# Reading an antibody interface with a HicB-like antitoxin

Our target is a bacterial protein containing a HicB-like antitoxin domain: MRYLVVIEKGSDNYSAYLPDVPGCVAAGRTPEETLQLLAEALELHLEGLKEDGLPIPTPTSVANYIEIEHVSAG

Our starting design is an antibody Fv, with chains VH and VL: VH: QVQLVQSGAEVKKPGASVKVSCKASGYTFIYHLMNWVRQAPGQGLEWMGEIITYRGDTYYDEKFQGRVTMTRDTSISTAYMELSRLRSDDTAVYYCARARYTKGSPFDYWGQGTTVTVSS VL: DIQMTQSPSFLSASVGDRVTITCRASQSIGDNLAWYQQKPEKAPKRLIYKASTLYSGVPSRFSGSGSGTEFTLTISSLQPEDFATYYCQQIYSGPPTFGQGTKLEIK

Backbone model:
């Protein structure tokens, strides 16, 4: 089972979240560290849901890119 | 059945320390975060901090920075909160409360509370 | 820090009444709000998360609504066991701050 991850660059760190698992987030110094921390949080969260007999979120999100011409800032 | 059982009431002098325990049962301890909340007599709820039970990382409210230490022992499914340099306005009921490993998770189970009385 | 303000601080009502308690956040928190019930000398007990989702075992007379900065907890037909203090909590950002509480007493 795979969940889409979005990693965002901040001013001095990285953050990551999963569109299909609200509130499951992580922050780190690099994209790789951030993803590793997110994966750990996700696993613990999903195991907690299973143990409590709660529904496991279904992965439904996909990512894509739209190419556009050079645009002005603003 | 999820239970959080806290240590008994404590009476302390100003300047002393107190360490409250919270033993978890009915679930896998490392699958959830542990939070500490206190309530002074006749007052509302005040969040003190949280511990990531798997990693041991802690996050404290700035009001308690330097006086609070939160720890855990995963082998006995127990969280601890130690508050040092006690003052009379630290007199309160102290609660442990469980949350999920997600940001924005509410506290779904609470300990029974531990009364700490600080008096000269 | 995000400040949470409840109103009223104190409410007197009769069994069977419809009761509404309001919680206001100092900035938008989306739907990241929880409600707790606390009876005298007891620990708080979970009621609602995500502003409007009831926990399993919570009676259906409880409901929550709102998003952004304004939230309500409603009890549609007050029962004797509902006399308690109610707290909202934001769990969006920074310290998860609580409202000051609303004490609900029997008239």
């Amino acid at each position: 089972m795979r969940y889409l991850v979005v990693i965002e660059k901040g001013s001095d760190n990285y953050s990551a979240y999963l569109p299909d698992v609200p509130g499951c987030v992580a922050a780190g110094r690099t994209p790789e560290e951030t993803l590793q921390l997110l994966a750990e949080a996700l696993e613990l969260h999903l195991e907690g849901l299973k143990e409590d007999g709660l529904p496991i979120p279904t992965p439904t999100s996909v990512a894509n890119y739209i190419e556009i011409e050079h645009v002005s800032a603003g | 059945q999820v239970q959080l059982v806290q240590s008994g009431a404590e009476v302390k002098k100003p300047g002393a320390s107190v360490k409250v325990s919270c033993k978890a049962s009915g679930y896998t301890f490392i699958y959830h975060l542990m939070n500490w909340v206190r309530q002074a007599p006749g007052q509302g709820l005040e969040w003190m901090g949280e511990i990531i039970t798997y990693r041991g990382d802690t996050y404290y409210d700035e009001k308690f920075q330097g006086r609070v230490t939160m720890t855990r022992d995963t082998s006995i499914s127990t969280a601890y909160m130690e508050l040092s340099r006690l003052r009379s306005d630290d007199t309160a009921v102290y609660y442990c409360a469980r949350a999920r490993y997600t940001k924005g998770s509410p506290f779904d189970y609470w300990g029974q509370g531990t009364t700490v009385t600080v008096s000269s | 820090d995000i400040q949470m303000t409840q109103s009223p601080s104190f409410l007197s009502a009769s069994v069977g009444d419809r009761v509404t308690i309001t919680c206001r956040a100092s900035q938008s928190i989306g739907d990241n709000l929880a409600w707790y019930q606390q009876k005298p000398e007891k620990a708080p007990k979970r009621l609602i998360y995500k502003a409007s989702t009831l926990y399993s075992g919570v009676p259906s007379r409880f409901s929550g609504s709102g998003s952004g900065t304004e939230f309500t907890l409603t009890i549609s037909s007050l029962q004797p066991e509902d006399f308690a203090t109610y707290y909202c909590q934001q769990i969006y950002s920074g310290p998860p701050t609580f409202g000051q509480g609303t004490k609900l007493e029997i008239k």

The site has two parts. A target helix presents acidic E40, E47, E51 and D52 around a patch formed by L44, H45, G48 and L49. Beside it, target G23, C24 and V25 run from a loop into a strand. The antibody meets both parts with its VH loops, and we number each chain sequentially.

Every structure here, and every gain, loss or tie, is computed rather than measured.

## 1. VH Y31→R/K103→H

We begin with VH Y31, which lies across target L44, E47, G48 and E51, and VH K103, which touches target G23 and V25 and shares a backbone hydrogen bond with G23. When Y31→R/K103→H is modeled, the complex is destabilized. The mutant cannot be placed reliably, so we cannot tell which contacts suffer.

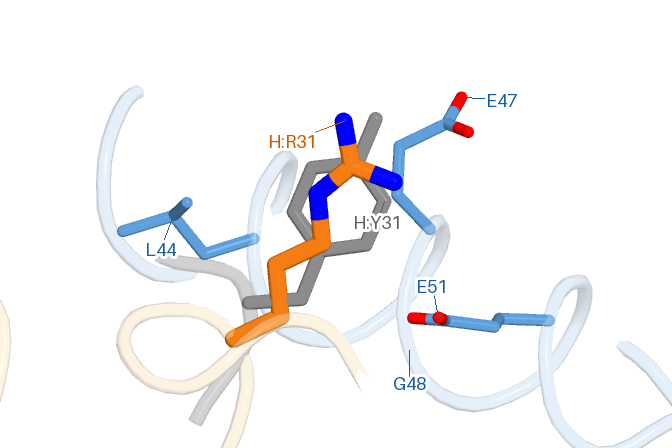
VH Y31→R, with the old side chain gray, the new one orange, and target L44, E47, G48 and E51 blue. Throughout, dashed lines are the polar contacts of just the one model drawn; only those that persist from model to model count as bonds in the text.

## 2. VH I52→N/Y54→H

In CDR-H2, VH I52 has no steady target contact, while VH Y54 rests against target E40 and L44. The predicted interface for I52→N/Y54→H is better than the starting one, and we carry both mutations forward. Histidine keeps the ring contacts and adds a hydrogen bond to target E40. That may explain the gain, though the asparagine could help indirectly.

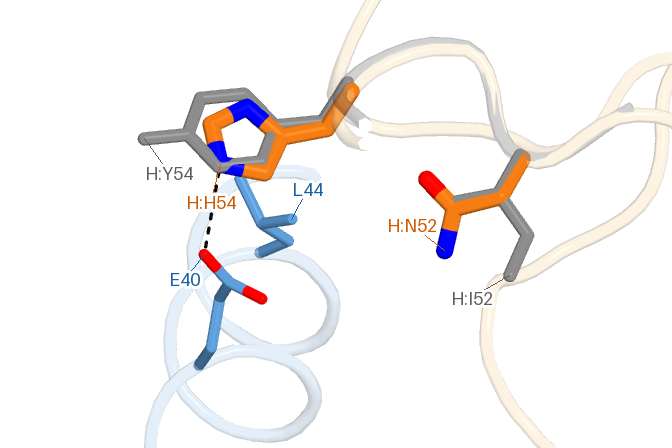
VH Y54→H and I52→N with target E40 and L44.

## 3. VH Y27→W/R100→H

VH Y27 grazes target E51. VH R100, in CDR-H3, lies along target H45 and L49 and forms a salt bridge with D52. Here is the call: predicted binding is sharply down. Tryptophan still only grazes, and histidine keeps just the target H45 contact, probably lacking arginine's reach and charge.

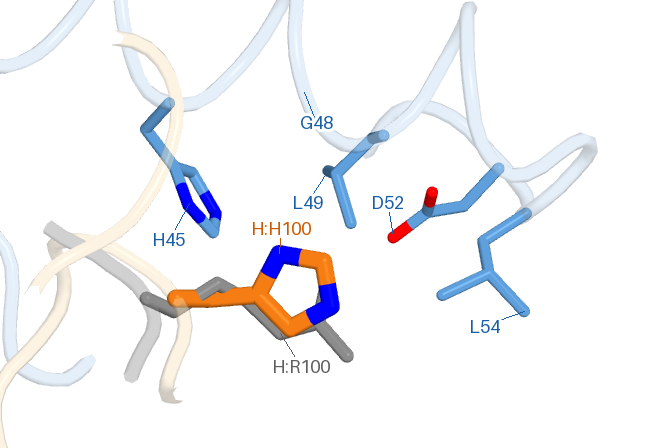
VH R100→H with target H45, L49 and D52.

## 4. VH I30→L/Y101→F

VH I30 and Y101 both touch target L44, and the tyrosine also meets target H45. Modeled in the complex, this mutant is seemingly a weaker binder. Phenylalanine keeps both contacts, while leucine nearly loses its hold. Altered branching may be the cost, but we cannot exclude the missing hydroxyl.

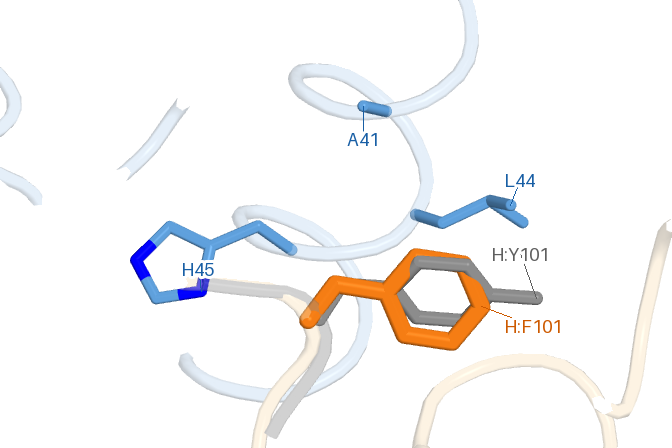
VH Y101→F with target A41, L44 and H45.

## 5. VH Y27→V/K103→L

Recall that VH Y27 skims target E51 and VH K103 sits against target G23 and V25. When Y27→V/K103→L is modeled, the complex is strongly destabilized. Both positions keep their contacts, but VH Y101 loses target H45. The loop may shift, although the contacts hardly explain so large a drop.

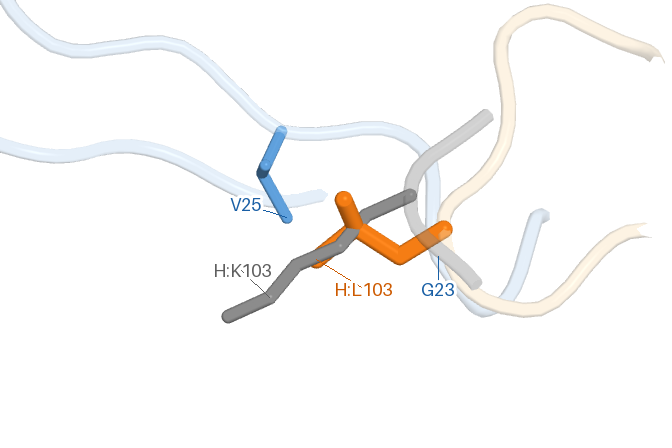
VH K103→L with target G23 and V25.

## 6. VH T28→R/R100→Y

VH T28 hydrogen-bonds to target E51 through both backbone and side chain, and VH R100 pairs with target D52. The predicted interface is far worse than that of the best design so far. At VH 28, only the backbone bond survives. Tyrosine touches target H45, G48, L49 and L54 and hydrogen-bonds to D52, but this broader contact apparently cannot repay the lost salt bridge and threonine bond.

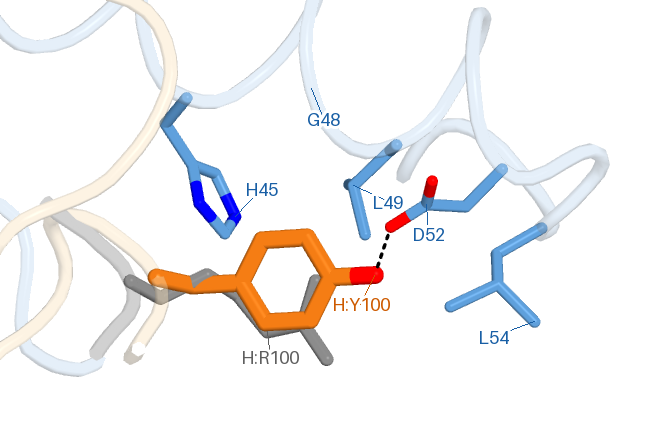
VH R100→Y with target H45, G48, L49, D52 and L54.

## 7. VH I30→L/H32→Y

In CDR-H1, VH I30 leans on target L44, and VH H32 brushes target G48 and D52. The call: predicted binding is far down. Leucine again loosens its contact. Tyrosine presses against target G48 and D52, hydrogen-bonding to the glycine's backbone and to the aspartate. Those additions do not explain a loss, though the larger ring might crowd the nearby salt bridges.

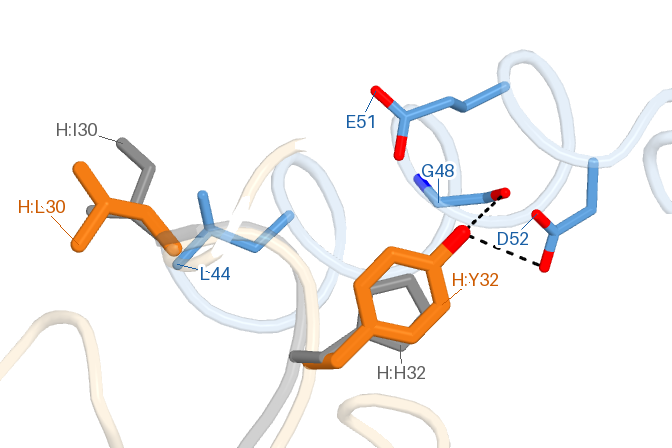
VH H32→Y and I30→L with target L44, G48, E51 and D52.

## 8. VH H32→Y/H54→Y

Now two histidines change: VH H32, lightly touching target G48 and D52, and VH H54, bonded to target E40. The modeled mutant appears to bind more weakly. VH Y32 makes its hydrogen bonds again, while VH Y54 keeps its packing but lacks the bond to target E40. That loss plausibly contributes.

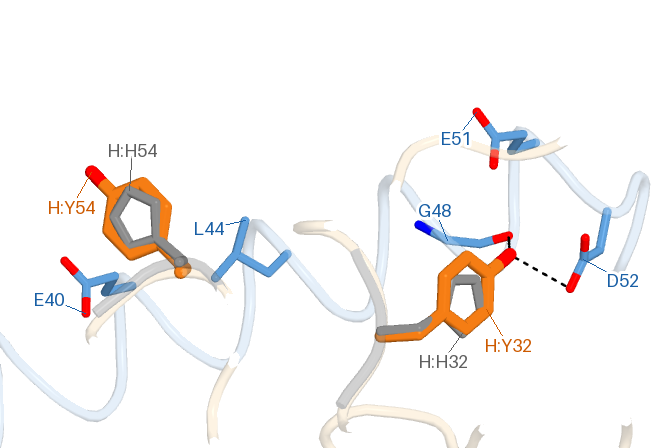
VH H32→Y and H54→Y with target E40, L44, G48 and D52.

## 9. VH R55→N/R100→K

VH R55 and R100 form salt bridges with target E40 and D52, respectively. When R55→N/R100→K is modeled, the complex is greatly destabilized. We have no trustworthy structure to inspect. Asparagine removes a charge and lysine lacks arginine's broad hydrogen-bonding head, so either could matter against this acidic helix.

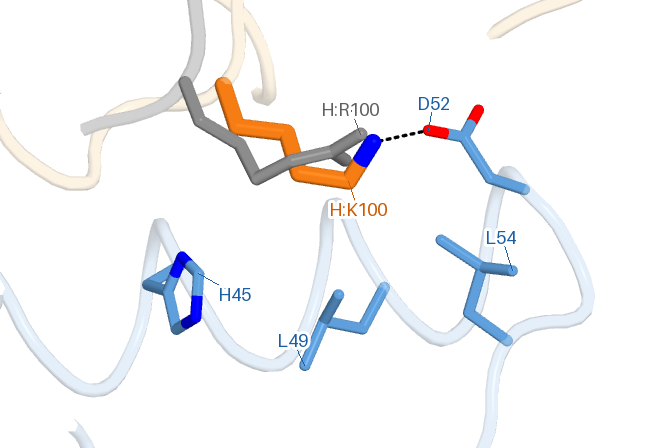
VH R100→K with target H45, L49 and D52.

## 10. VH H32→Y/K103→E

VH H32 just reaches target G48 and D52, and VH K103 lies beside target G23 and V25. The computed interface is likely worse than that of the best design so far. Tyrosine adds its hydrogen bonds and glutamate preserves lysine's contacts, but VH R100 loses target H45. Perhaps the tyrosine disturbs that arginine, or the acidic target disfavors another negative charge.

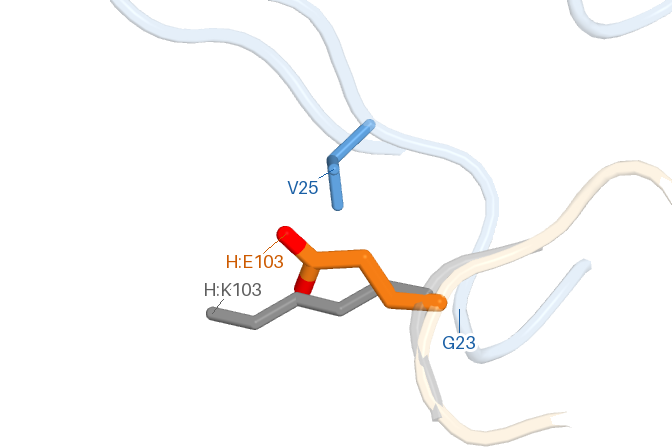
VH K103→E with target G23 and V25.

## 11. VH Y31→L/K103→L

Leucines replace VH Y31, which spans target L44, E47, G48 and E51, and VH K103, next to target G23 and V25. Here the call is a steep fall in predicted binding. VH L31 no longer reaches target E51, and VH L103 keeps its backbone bond to target G23 but stops packing there. Leucine may be too short or the wrong shape at either position.

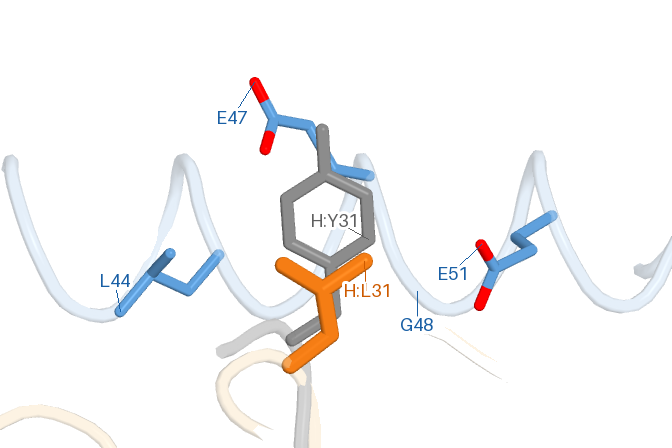
VH Y31→L with target L44, E47, G48 and E51.

## 12. VH Y27→F/T102→I

VH Y27 sits at the fringe of target E51, while VH T102 nestles against target G23, C24 and H45. Modeled in the complex, Y27→F/T102→I is seemingly a much stronger binder, and we carry both mutations forward. Each position keeps its partners, and VH R100 gains a hydrogen bond to the backbone of target G48. Isoleucine is branched like threonine but larger and nonpolar, so it may fill this niche better.

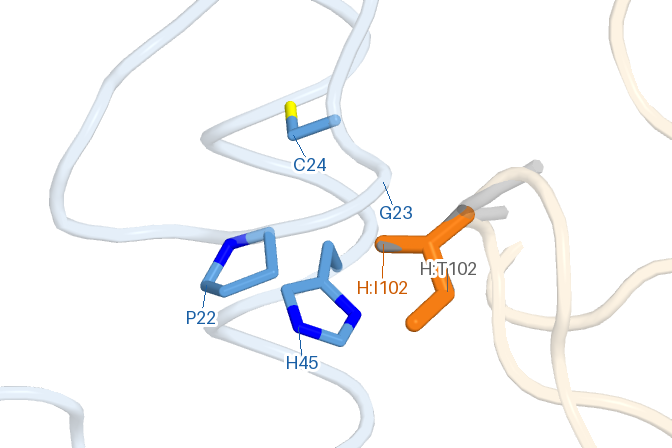
VH T102→I with target P22, G23, C24 and H45.

## 13. VH I102→T/D108→K

VH I102 now touches target G23, C24 and H45, and VH D108 sits near the like-charged target D52. When I102→T/D108→K is modeled, the complex is heavily destabilized. Threonine keeps the same partners, and lysine finds no steady one. VH R100 loses its target H45 contact and G48 bond, and VH Y101 loses a contact with target A41, suggesting that the loop as a whole sits less snugly.

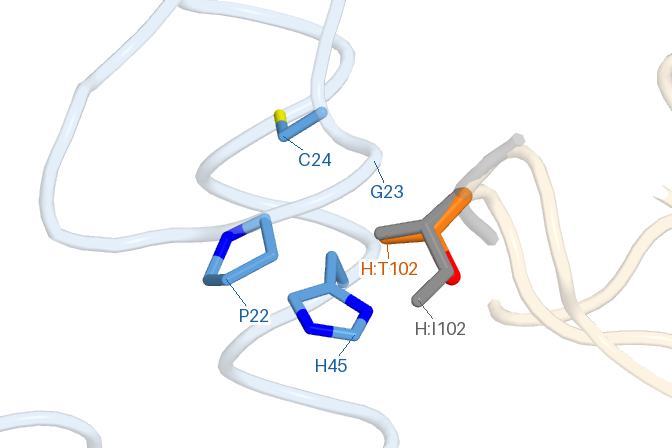
VH I102→T with target P22, G23, C24 and H45.

## 14. VH Y31→H/I102→Q

VH Y31 covers the target helix from L44 to E51, and VH I102 meets target G23, C24 and H45. The predicted interface is much worse than that of the best design so far. The mutant's placement is uncertain, but more polar side chains may suit these packing sites poorly.

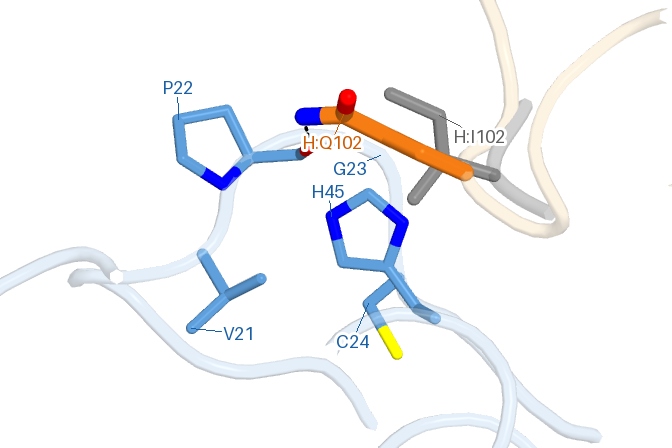
VH I102→Q with target V21, P22, G23, C24 and H45.

## 15. VH Y31→A/R55→F

This mutant changes VH Y31, lying along the target helix, and VH R55, paired with target E40. The call is that predicted binding drops a long way. No dependable structure emerges. We can only infer that losing the tyrosine's surface, the arginine's charge, or both is costly.

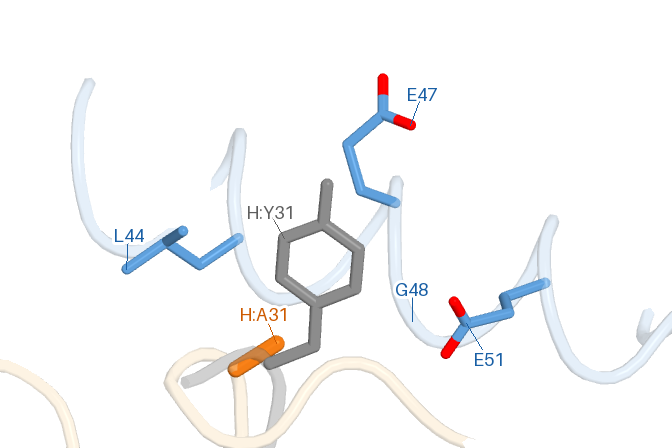
VH Y31→A, laid onto the earlier design's pose, with target L44, E47, G48 and E51.

## 16. VH R100→V/Y101→V

VH R100 engages target H45, G48, L49 and D52, while VH Y101 covers target A41, L44 and H45. The modeled double-valine mutant looks like a far weaker binder. Its geometry is unresolved, but short, neutral valines presumably cannot span that surface, and they offer no salt bridge.

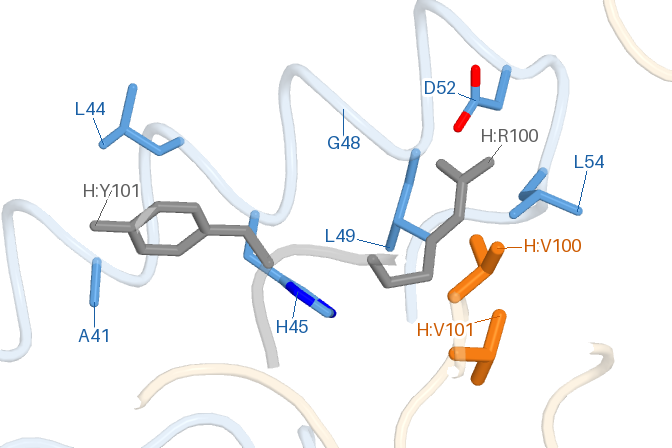
VH R100→V and Y101→V with target A41, L44, H45, G48, L49 and D52.

## 17. VH F27→Y/D108→A

VH F27 grazes target E51, and VH D108 neighbors target D52. When F27→Y/D108→A is modeled, the complex is destabilized. Tyrosine grazes as before and alanine has no steady contact, so the contacts offer no explanation. Despite its charge, the aspartate may help support CDR-H3.

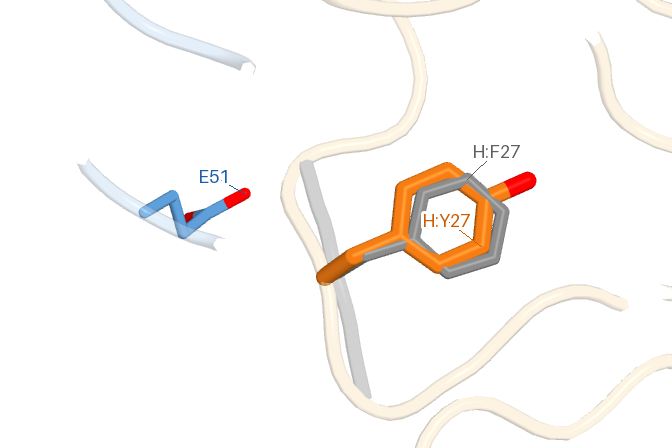
VH F27→Y with target E51.

## 18. VH F27→Y/Y101→H

Again we change VH F27, near target E51, now with VH Y101, against target A41, L44 and H45. The predicted interface is about equal to that of the best design so far, which we keep. Histidine retains the tyrosine's contacts, suggesting that another ring can serve here. The tie also hints that the hydroxyl at VH 27 matters little, which would point to VH 102 in mutant 12 and VH 108 in mutant 17, though neither is isolated.

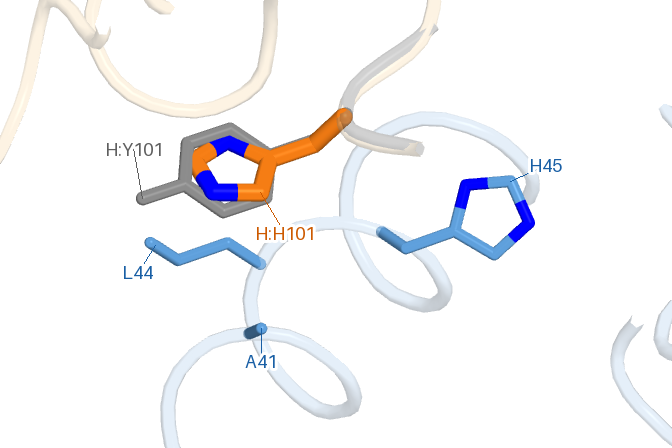
VH Y101→H with target A41, L44 and H45.

## What this target wants

The best design overall is mutant 12, carrying VH Y27→F/I52→N/Y54→H/T102→I with VL unchanged, and it is predicted to bind far better than the start: VH: QVQLVQSGAEVKKPGASVKVSCKASGFTFIYHLMNWVRQAPGQGLEWMGEINTHRGDTYYDEKFQGRVTMTRDTSISTAYMELSRLRSDDTAVYYCARARYIKGSPFDYWGQGTTVTVSS VL: DIQMTQSPSFLSASVGDRVTITCRASQSIGDNLAWYQQKPEKAPKRLIYKASTLYSGVPSRFSGSGSGTEFTLTISSLQPEDFATYYCQQIYSGPPTFGQGTKLEIK

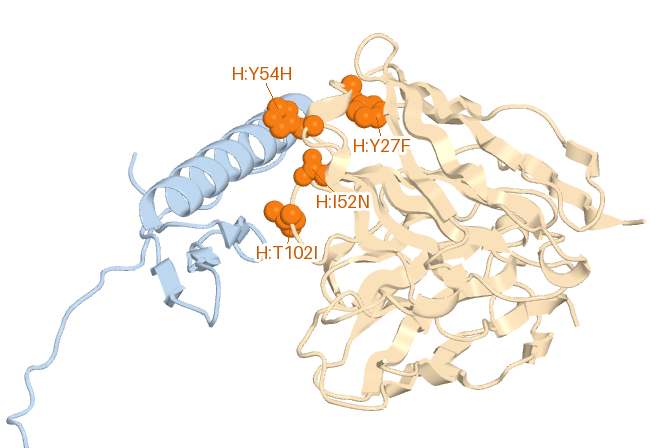
The whole final complex, with the target pale blue, the binder pale orange, and side chains that differ from the start as orange spheres.

The predictions favor a binder that meets the target's acids with positive charges and hydrogen bonds: VH R55 and H54 at target E40, VH T28 at target E51, and VH R98 and R100 at target D52. Between these anchors, they favor isoleucine at VH 30, tyrosine at VH 31, and a ring such as tyrosine or histidine at VH 101. Toward target G23, they favor nonpolar VH I102 beside VH K103 and its backbone hydrogen bond.

They disfavor mutants that replace VH Y31, R100, K103 or D108, or that put leucine at VH 30 or tyrosine at VH 32. Because the mutations come in pairs, each preference remains an inference. Across these models, an added hydrogen bond or a removed repulsion is not enough on its own to promise stronger predicted binding.